# Fitting a nanobody to a DUF2794 domain

A surface that mixes oily side chains with charged ones sets a binder two tasks: to shield the nonpolar patches from water, and to give each polar group it buries a new partner. The target here, a DUF2794 domain-containing protein from Alphaproteobacteria, offers such a surface, with a helical face beside strands and a loop.

Target sequence: MSQVSNPKKSRRPLYFTRSELGLILAAYSARVAAGEWRDYALDHLTGSAAFSIFRHTHETPVYVIEKQQRHHKERPQFILRDNKRVLCKATMVQDVINHFDKLPRLISG

Starting nanobody (VHH): QVQLVESGGGLVQAGGSLRLSCAASGLTFEVLDMGWFRQAPGKEREFVAAIFLGEIIVYADSVKGRFTISRDNSKNTQYLQMNSLKPEDTAVYYCAAFVLTPSGGGRTELYWGQGTQVTVSS

Predicted structure:
């Protein structure tokens, strides 16, 4: 008895899980309260997801949290970067969030 | 033009309860996230609670177990039920909304309400 197989699997965008987003948004919200950060953007692409943090609505992001997975069988990796360099890489989003406490807290106005 | 209108603030005894409401109007686009922040006199504004992406609920540690946030999407209204109130909960409570805009490409814009006073007496 022959089995009909799908001719092709489609690749879908990589997403943050609900738990991952909850941790990111809690940390983000503390900085929003202080007036340091005003906007965010979520992007979901093949093999990556990004949470972009903005100080002002019409600027480039000040920080980006990326989730990356090169192959579907590899563990995802989380990366915190600014506009110049990678600040932190980790396999768990909590370790990226812990790095938030090391970010500058001053708001120059 | 987006408008956020808070209500439900007032004076209450410690141990009491209040329910805050925030109605959003003037939207050409659905509100993506809604939440509450507060500012006590002489202190920095702090996060209280929010519902993100219509489903992810986040609370500040200081209010977990005492405050409950909910949202009625049919009315674009969120509620903050505040139980077991303490004098340190005294603050102006601000509604905030992140609104997904067409020009943002998945980017939000942050809007604030005018605030409602909550005073908890001992």
């Amino acid at each position: 008895m022959s089995q009909v197989s799908n001719p092709k699997k489609s690749r879908r965008p990589l997403y943050f899980t609900r738990s991952e987003l909850g941790l990111i948004l809690a940390a983000y919200s503390a900085r929003v309260a202080a007036g340091e950060w005003r906007d965010y953007a979520l992007d979901h692409l093949t093999g990556s997801a990004a949470f972009s943090i903005f100080r002002h609505t019409h600027e480039t992001p000040v920080y980006v949290i990326e989730k990356q997975q090169r192959h579907h069988k590899e563990r995802p990796q989380f990366i915190l970067r600014d506009n110049k360099r990678v600040l932190c890489k980790a396999t768990m989003v909590q370790d990226v969030i812990n790095h938030f406490d090391k970010l500058p807290r001053l708001i120059s106005g | 033009q987006v408008q956020l209108v808070e209500s439900g603030g007032g004076l209450v005894q410690a141990g009491g309860s209040l329910r805050l409401s925030c109605a959003a109007s003037g939207l050409t686009f659905e509100v993506l996230d809604m939440g509450w922040f507060r500012q006590a006199p002489g202190k920095e504004r702090e996060f209280v609670a929010a519902i993100f992406l219509g489903e992810i609920i986040v609370y500040a540690d200081s209010v977990k177990g005492r405050f409950t946030i909910s949202r009625d999407n049919s009315k674009n209204t969120q509620y903050l039920q505040m139980n077991s109130l303490k004098p340190e909960d005294t603050a102006v409570y601000y509604c905030a909304a992140f609104v997904l805009t067409p020009s943002g490409g998945g980017r939000t814009e942050l809007y604030w309400g005018q605030g409602t006073q909550v005073t908890v007496s001992s």

Numbering runs sequentially along each chain, not by an antibody scheme. Every structure and outcome below is a model's prediction, and none has been checked by experiment. Each mutant is compared with the parent sequence, the best design up to that point. Swaps are always in the binder.

## 1. D33->L + F52->V + T108->Y + L110->H

Binder D33 hydrogen-bonds to target Y40, F52 rests on target L25, T108 grazes target D39 and Y40, and L110 lies against target R38.

This set, compared with the parent sequence, is predicted to reduce affinity sharply. No reliable pose emerges. Losing a hydrogen-bond acceptor and an aromatic ring could both hurt, but the swaps cannot be separated.

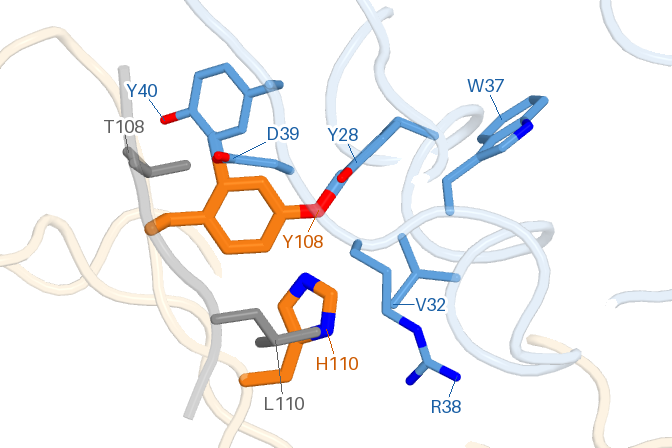
T108->Y + L110->H near target R38, D39 and Y40, with old side chains gray, new ones orange and target residues blue. Dashes in these pictures mark polar contacts in a single prediction; the discussion ignores those that don't recur across predictions.

## 2. G105->Y + L110->V

Binder G105 has no lasting contact, while L110 leans on target R38.

The pair seems, in the model, to diminish affinity. Y105 finds no partner, and V110 only brushes target R38 and D39. Binder R107 and E109 also lose contacts with target E59 and T57, respectively. Valine may be too short, though the tyrosine could also disturb CDR3.

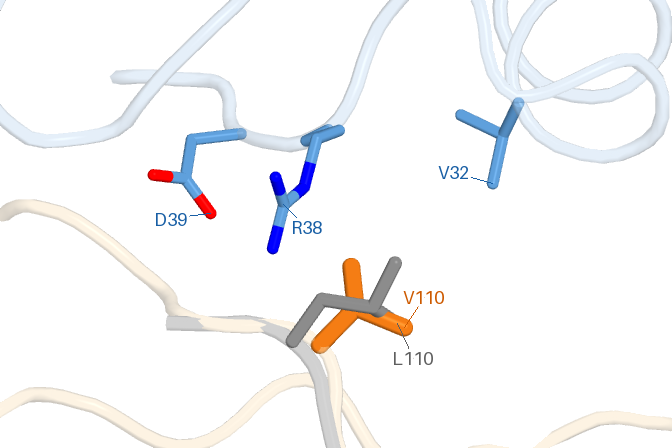
L110->V beside target V32, R38 and D39.

## 3. F52->S + L53->F + G106->D + R107->K

In CDR2, F52 covers target L25 and L53 skims target L21, Y40 and L42. In CDR3, G106 is free, while R107 lies on target F54 and T57 and hydrogen-bonds to the backbone of target H56, T57 and E59.

With these swaps, the binder is predicted to hold the target far less firmly. The model cannot place it confidently. Serine would leave target L25 poorly covered, one possible cause among several.

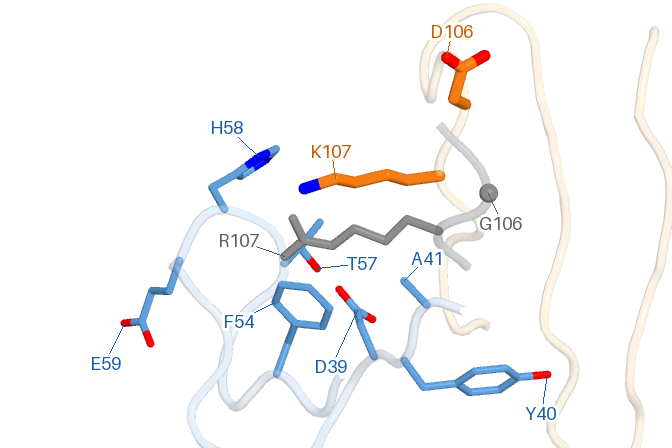
R107->K + G106->D laid onto the parent's pose, near target D39, F54 and T57.

## 4. F52->Y + I56->P

Binder F52 and I56 sit against the target helix, on L25 and L21 respectively.

Grafting this pair onto the parent sequence greatly loosens its predicted grip, leaving no trustworthy pose. Proline removes a backbone NH and may distort CDR2, while tyrosine brings a hydroxyl to a nonpolar contact.

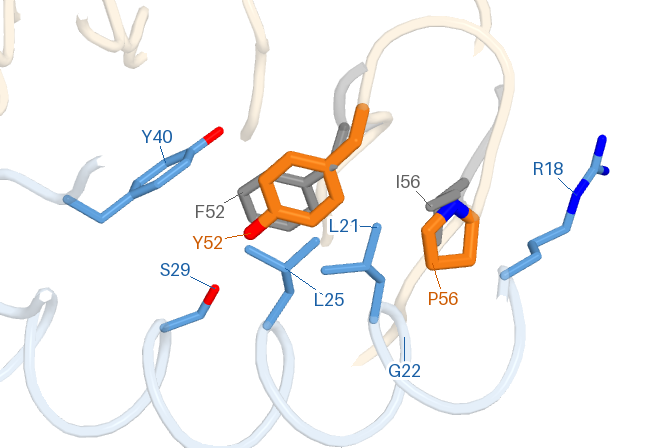
F52->Y + I56->P laid onto the parent's pose, near target L21 and L25.

## 5. F52->I + I56->L + G106->P + R107->V

Binder F52 and I56 cover the target's helical leucines, G106 has no steady partner, and R107 bonds to the target loop around T57.

With these swaps, the modelled complex seems much more loosely bound, and its geometry is uncertain. The CDR2 changes remain hydrophobic, so altered shape there, or a stiffened CDR3, may be responsible.

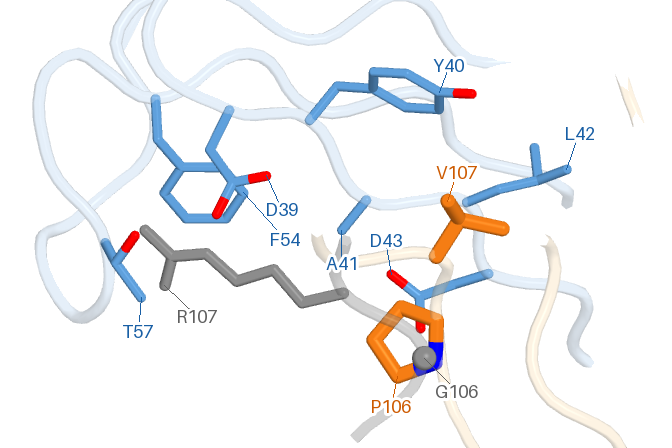
R107->V + G106->P near target D39, F54 and T57.

## 6. L32->T + V58->A + R107->Y + E109->V

Binder L32 grazes target Y40, V58 sits on target A26, and R107 and E109 both meet target T57.

This combination is predicted to reduce affinity steeply relative to the parent sequence. Without a dependable pose, reduced cover of the helix cannot be told apart from disruption at the loop.

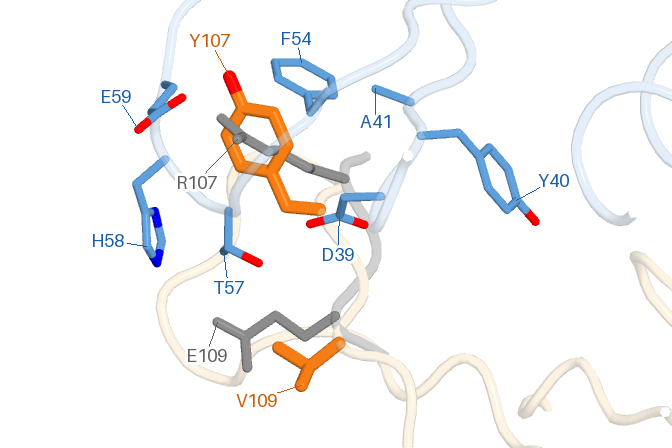
R107->Y + E109->V near target F54, T57 and H58.

## 7. R107->S

This swap tests only the binder arginine that lies on target F54 and bonds to the neighboring loop backbone.

R107->S seems to leave computed affinity about intact. Serine merely brushes target D39, T57 and H58, and binder E109 leaves T57. The arginine's contacts apparently earn little, perhaps because ordering and dehydrating a long charged side chain offsets them. Losing it is therefore unlikely to explain mutants 3, 5 and 6 by itself. The parent sequence stays.

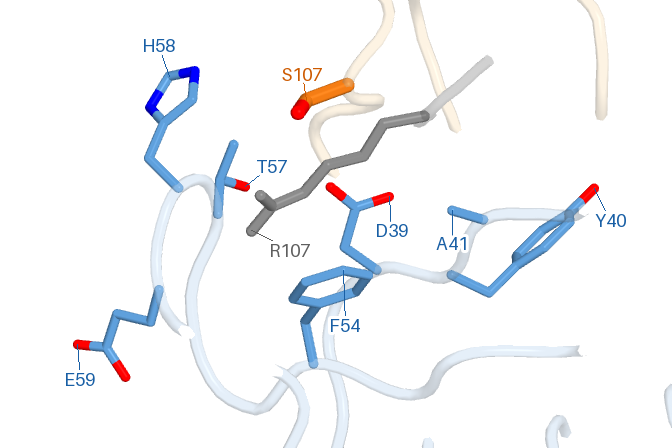
R107->S near target D39, T57 and H58.

## 8. G104->A

Binder G104, in CDR3's glycine run, makes no persistent contact.

With G104->A, the binder is expected to hold the target about as firmly. Alanine finds no partner either, suggesting room for a methyl group but no reward. The swap is not kept.

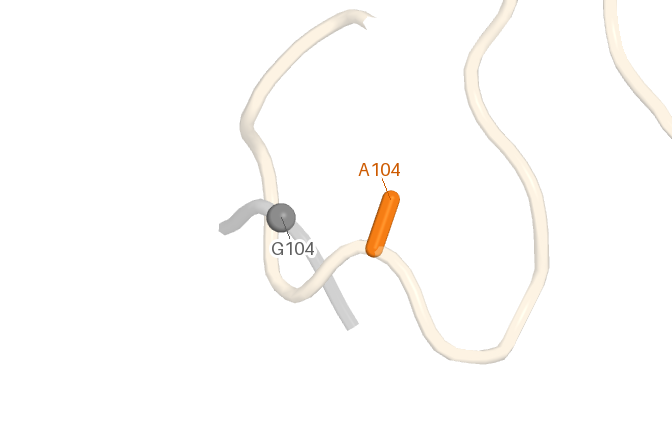
G104->A, with no target residue close enough to draw.

## 9. I56->E

Binder I56 nestles against target L21.

Grafting I56->E onto the parent sequence loosens its predicted grip drastically, and no convincing pose remains. Here a single swap is responsible. A carboxylate is costly to strip of water beside a leucine, and nearby target R18 apparently cannot compensate.

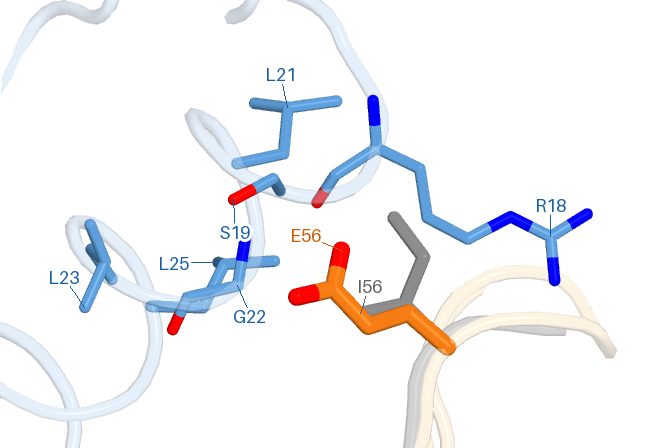
I56->E laid onto the parent's pose, near target R18, L21 and L25.

## 10. G105->Q

Binder G105 has no regular partner on the target.

With G105->Q, the modelled complex seems about as tightly bound. Glutamine makes no lasting contact, and binder E109 again leaves target T57 without evident cost. Position 105 thus need not be glycine, though the parent sequence is retained.

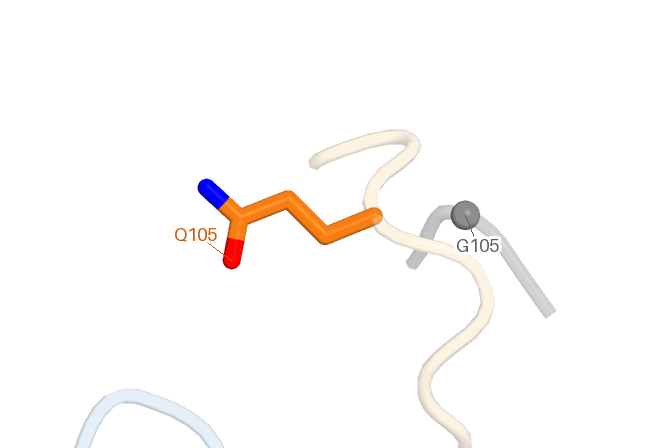
G105->Q, with no target residue within drawing distance.

## 11. F52->Y + L53->F + I56->L + V58->M

Binder F52, I56 and V58 rest on target L25, L21 and A26 respectively, while L53 skims target L21, Y40 and L42.

This remodelled CDR2, compared with the parent sequence, is predicted to reduce affinity. Y52 stays on target L25 and hydrogen-bonds to its backbone and to target S29. F53 covers target L21 and L25, L56 shifts to target R18 and G22, and M58 also meets G22. Binder R107 and E109 lose contacts at the target loop. The new contacts do not explain the decline, though the original side chains may simply fit the helix better.

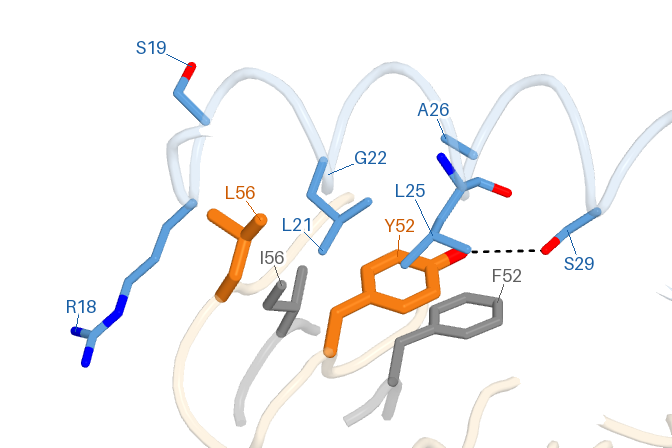
F52->Y + I56->L near target R18, G22, L25 and S29.

## 12. D33->F

Binder D33, in CDR1, both touches and hydrogen-bonds to target Y40.

D33->F seems to diminish predicted affinity severely, with no credible pose. Although two aromatic rings can stack, this spot appears to need a small polar partner for the tyrosine. Mutant 1, which put leucine here, fits that reading.

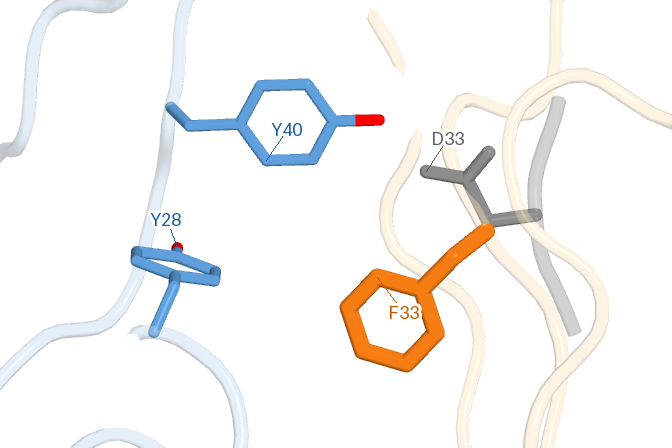
D33->F laid onto the parent's pose, beside target Y28 and Y40.

## 13. E55->V + F98->Y

Binder E55 forms a salt bridge with target R18, and F98 sits among target Y28, V32 and Y40.

With this pair, the binder is predicted to hold the target much more firmly, and the mutant becomes the parent sequence. Y98 hydrogen-bonds to target Y28 and the R38 backbone, and lies along R38, D39 and Y40. V55 only grazes target R18. Binder R107 exchanges its bond to target E59 for contact with H58, and E109 leaves target T57. The added hydroxyl plausibly satisfies polar groups on the strand, and the salt bridge looks dispensable, but neither swap is tested alone.

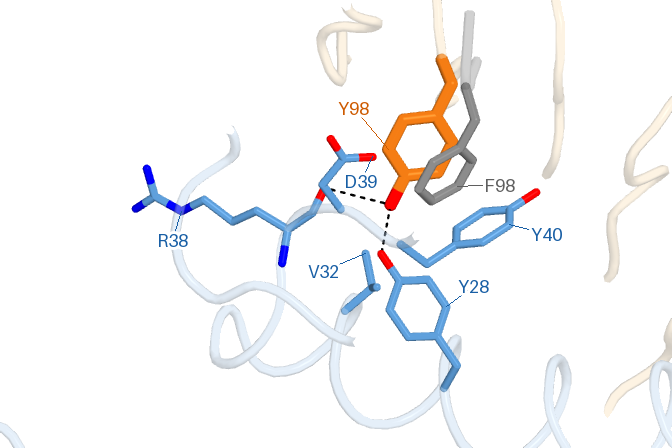
F98->Y among target Y28, R38, D39 and Y40.

## 14. Y98->R

Binder Y98 bonds to target Y28 and the backbone of target R38, next to the acidic D39.

Grafting Y98->R onto the parent sequence improves its predicted grip, so it is carried forward. R98 lies along target D39 and Y40, forming a salt bridge with the first and a hydrogen bond with the second. Binder D33 and L110 gain packing on target Y40 and R38, and T108 gains a backbone bond to target T57, though R107 stops resting on it. Charge pairing probably adds what tyrosine cannot.

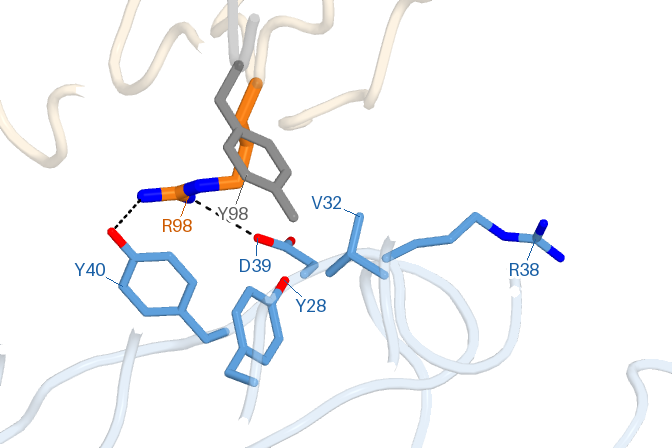
Y98->R beside target D39 and Y40.

## 15. V55->E + V58->L + R98->I + L110->Y

Binder V55 now bonds through its backbone to target R18. V58 touches target A26, R98 pairs with target D39, and L110 rests on target R38.

With these swaps, the modelled complex seems far more loosely bound and has no settled pose. Isoleucine cannot replace arginine's polar bonds, although crowding at 58 or 110, or the restored glutamate, may contribute.

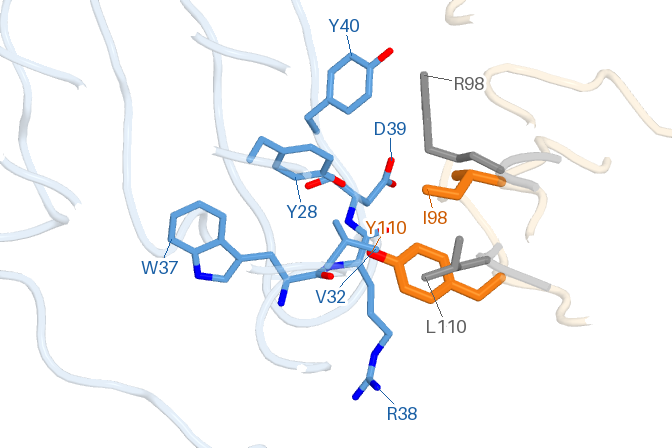
R98->I + L110->Y laid onto the parent's pose, near target R38, D39 and Y40.

## 16. F29->S + T101->L + S103->G + T108->G

Binder F29, T101 and S103 have no steady contacts. T108 hydrogen-bonds to target D39 and, through its backbone, to target T57.

This set, compared with the parent sequence, is predicted to enhance affinity, and all of it is kept. L101 settles on target T57, and G108 bonds to both D39 and T57 through its backbone. Binder R107 gains a salt bridge to target D39, packing on F54 and a bond to the T57 backbone. S29 and G103 remain unengaged. A more pliable CDR3 may be seating closer, but the credit cannot be divided.

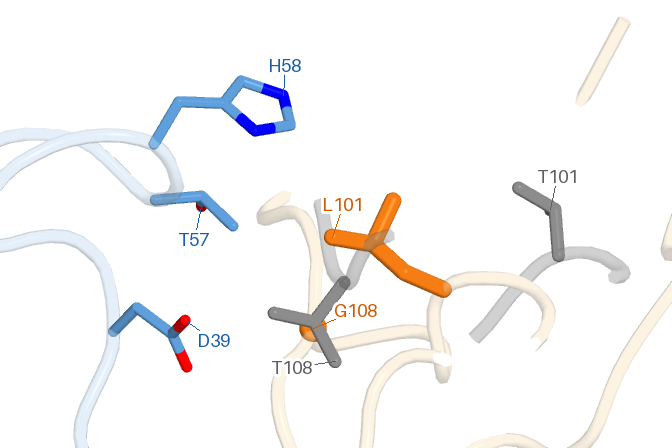
T108->G + T101->L near target D39, T57 and H58.

## 17. L53->I + R98->E

Binder L53 lightly touches target Y40 and L42, while R98 engages target D39 and Y40.

The pair seems to diminish computed affinity greatly. I53 makes the same faint contacts, but E98 puts a negative charge beside target D39. Binder L101 and G108 lose their links to target T57, and L110 leaves target R38. Repulsion displacing CDR3 is the likeliest explanation.

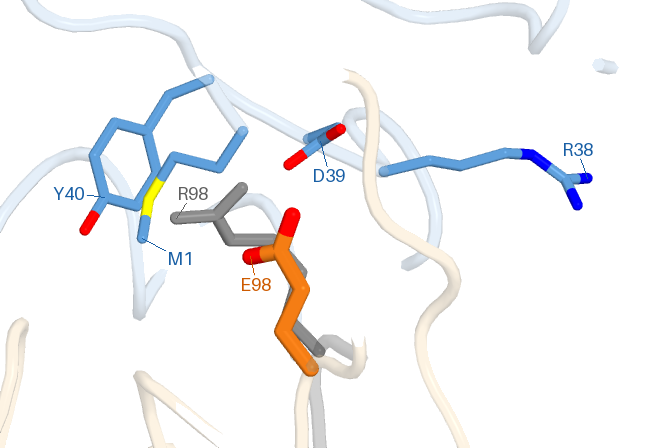
R98->E near target R38, D39 and Y40.

## 18. F52->P + L101->I + R107->D + E109->L

Binder F52 covers target L25, L101 rests on target T57, and E109 skims it. R107 pairs with target D39 and meets F54 and T57.

With these swaps, the binder is expected to hold the target much less firmly. No pose is reliable. Another acid near target D39 and a proline in CDR2 are both plausible causes.

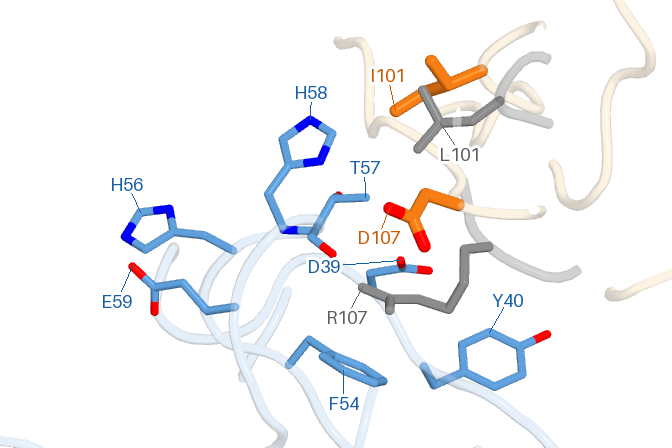
R107->D + L101->I laid onto the parent's pose, near target D39, F54 and T57.

## 19. F52->L + R98->K

Binder F52 lies on target L25, and R98 bonds to target D39 and Y40.

Grafting this conservative pair onto the parent sequence loosens its predicted grip considerably. L52 still touches target L25, and K98 keeps the salt bridge and bonds to the target Y40 backbone, but no longer lies along either strand residue. Binder L53 gains contact with target Y40, while R45 and L110 leave target A33 and R38. Charge and hydrophobicity alone seem insufficient: the flat surface of arginine, phenylalanine or both may matter.

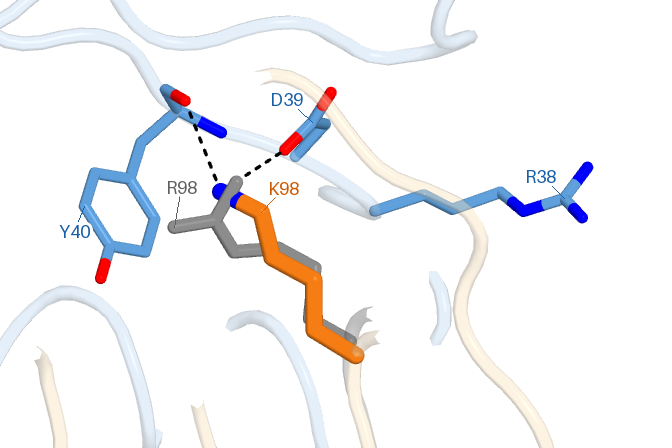
R98->K beside target R38, D39 and Y40.

## The resulting design

The best design is mutant 16, carrying F29->S + E55->V + F98->R + T101->L + S103->G + T108->G. It is predicted to bind far better than the start, through a confidently modelled interface.

Final sequence: QVQLVESGGGLVQAGGSLRLSCAASGLTSEVLDMGWFRQAPGKEREFVAAIFLGVIIVYADSVKGRFTISRDNSKNTQYLQMNSLKPEDTAVYYCAARVLLPGGGGRGELYWGQGTQVTVSS

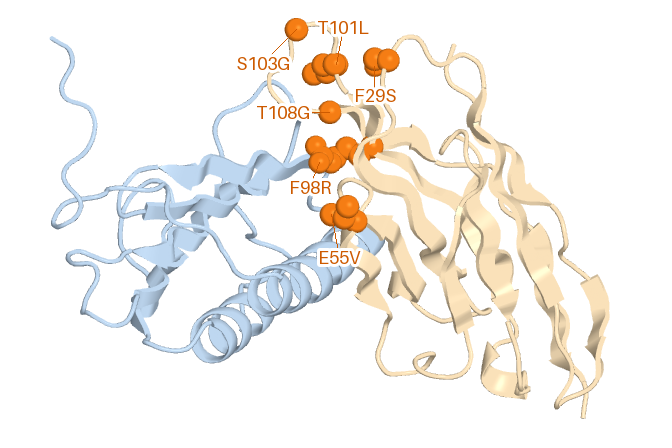
The whole final complex, with the target pale blue, the binder pale orange and side chains that differ from the start as orange spheres.

## What this target wants

On the target helix, the predictions favor nonpolar cover: binder F52 on L25, I56 on L21 and L25, and V58 on A26. Every mutant altering F52 fares worse, though none alters it alone. The binder's framework extends this cover, with F47 on target S29, F37 and W112 on target V32, and F37 and R45 on target A33. Binder E44 adds a salt bridge to target R105. These framework positions are untested.

On the target strand, the predictions favor precise polar partners: a small acceptor, aspartate, at binder 33 for Y40, and arginine at 98 for D39 and Y40, with leucine at 110 against R38. Toward the target's T57 loop, the favored combination includes binder L101 and G108. Binder R107 joins in, although serine serves about as well in the starting design, and positions 104 and 105 tolerate the modest swaps tried alone.

The predictions argue against a negative charge at binder 56, a bulky nonpolar group at 33, and acids facing target D39. They also discourage trusting a replacement merely because it keeps the same charge or oily character.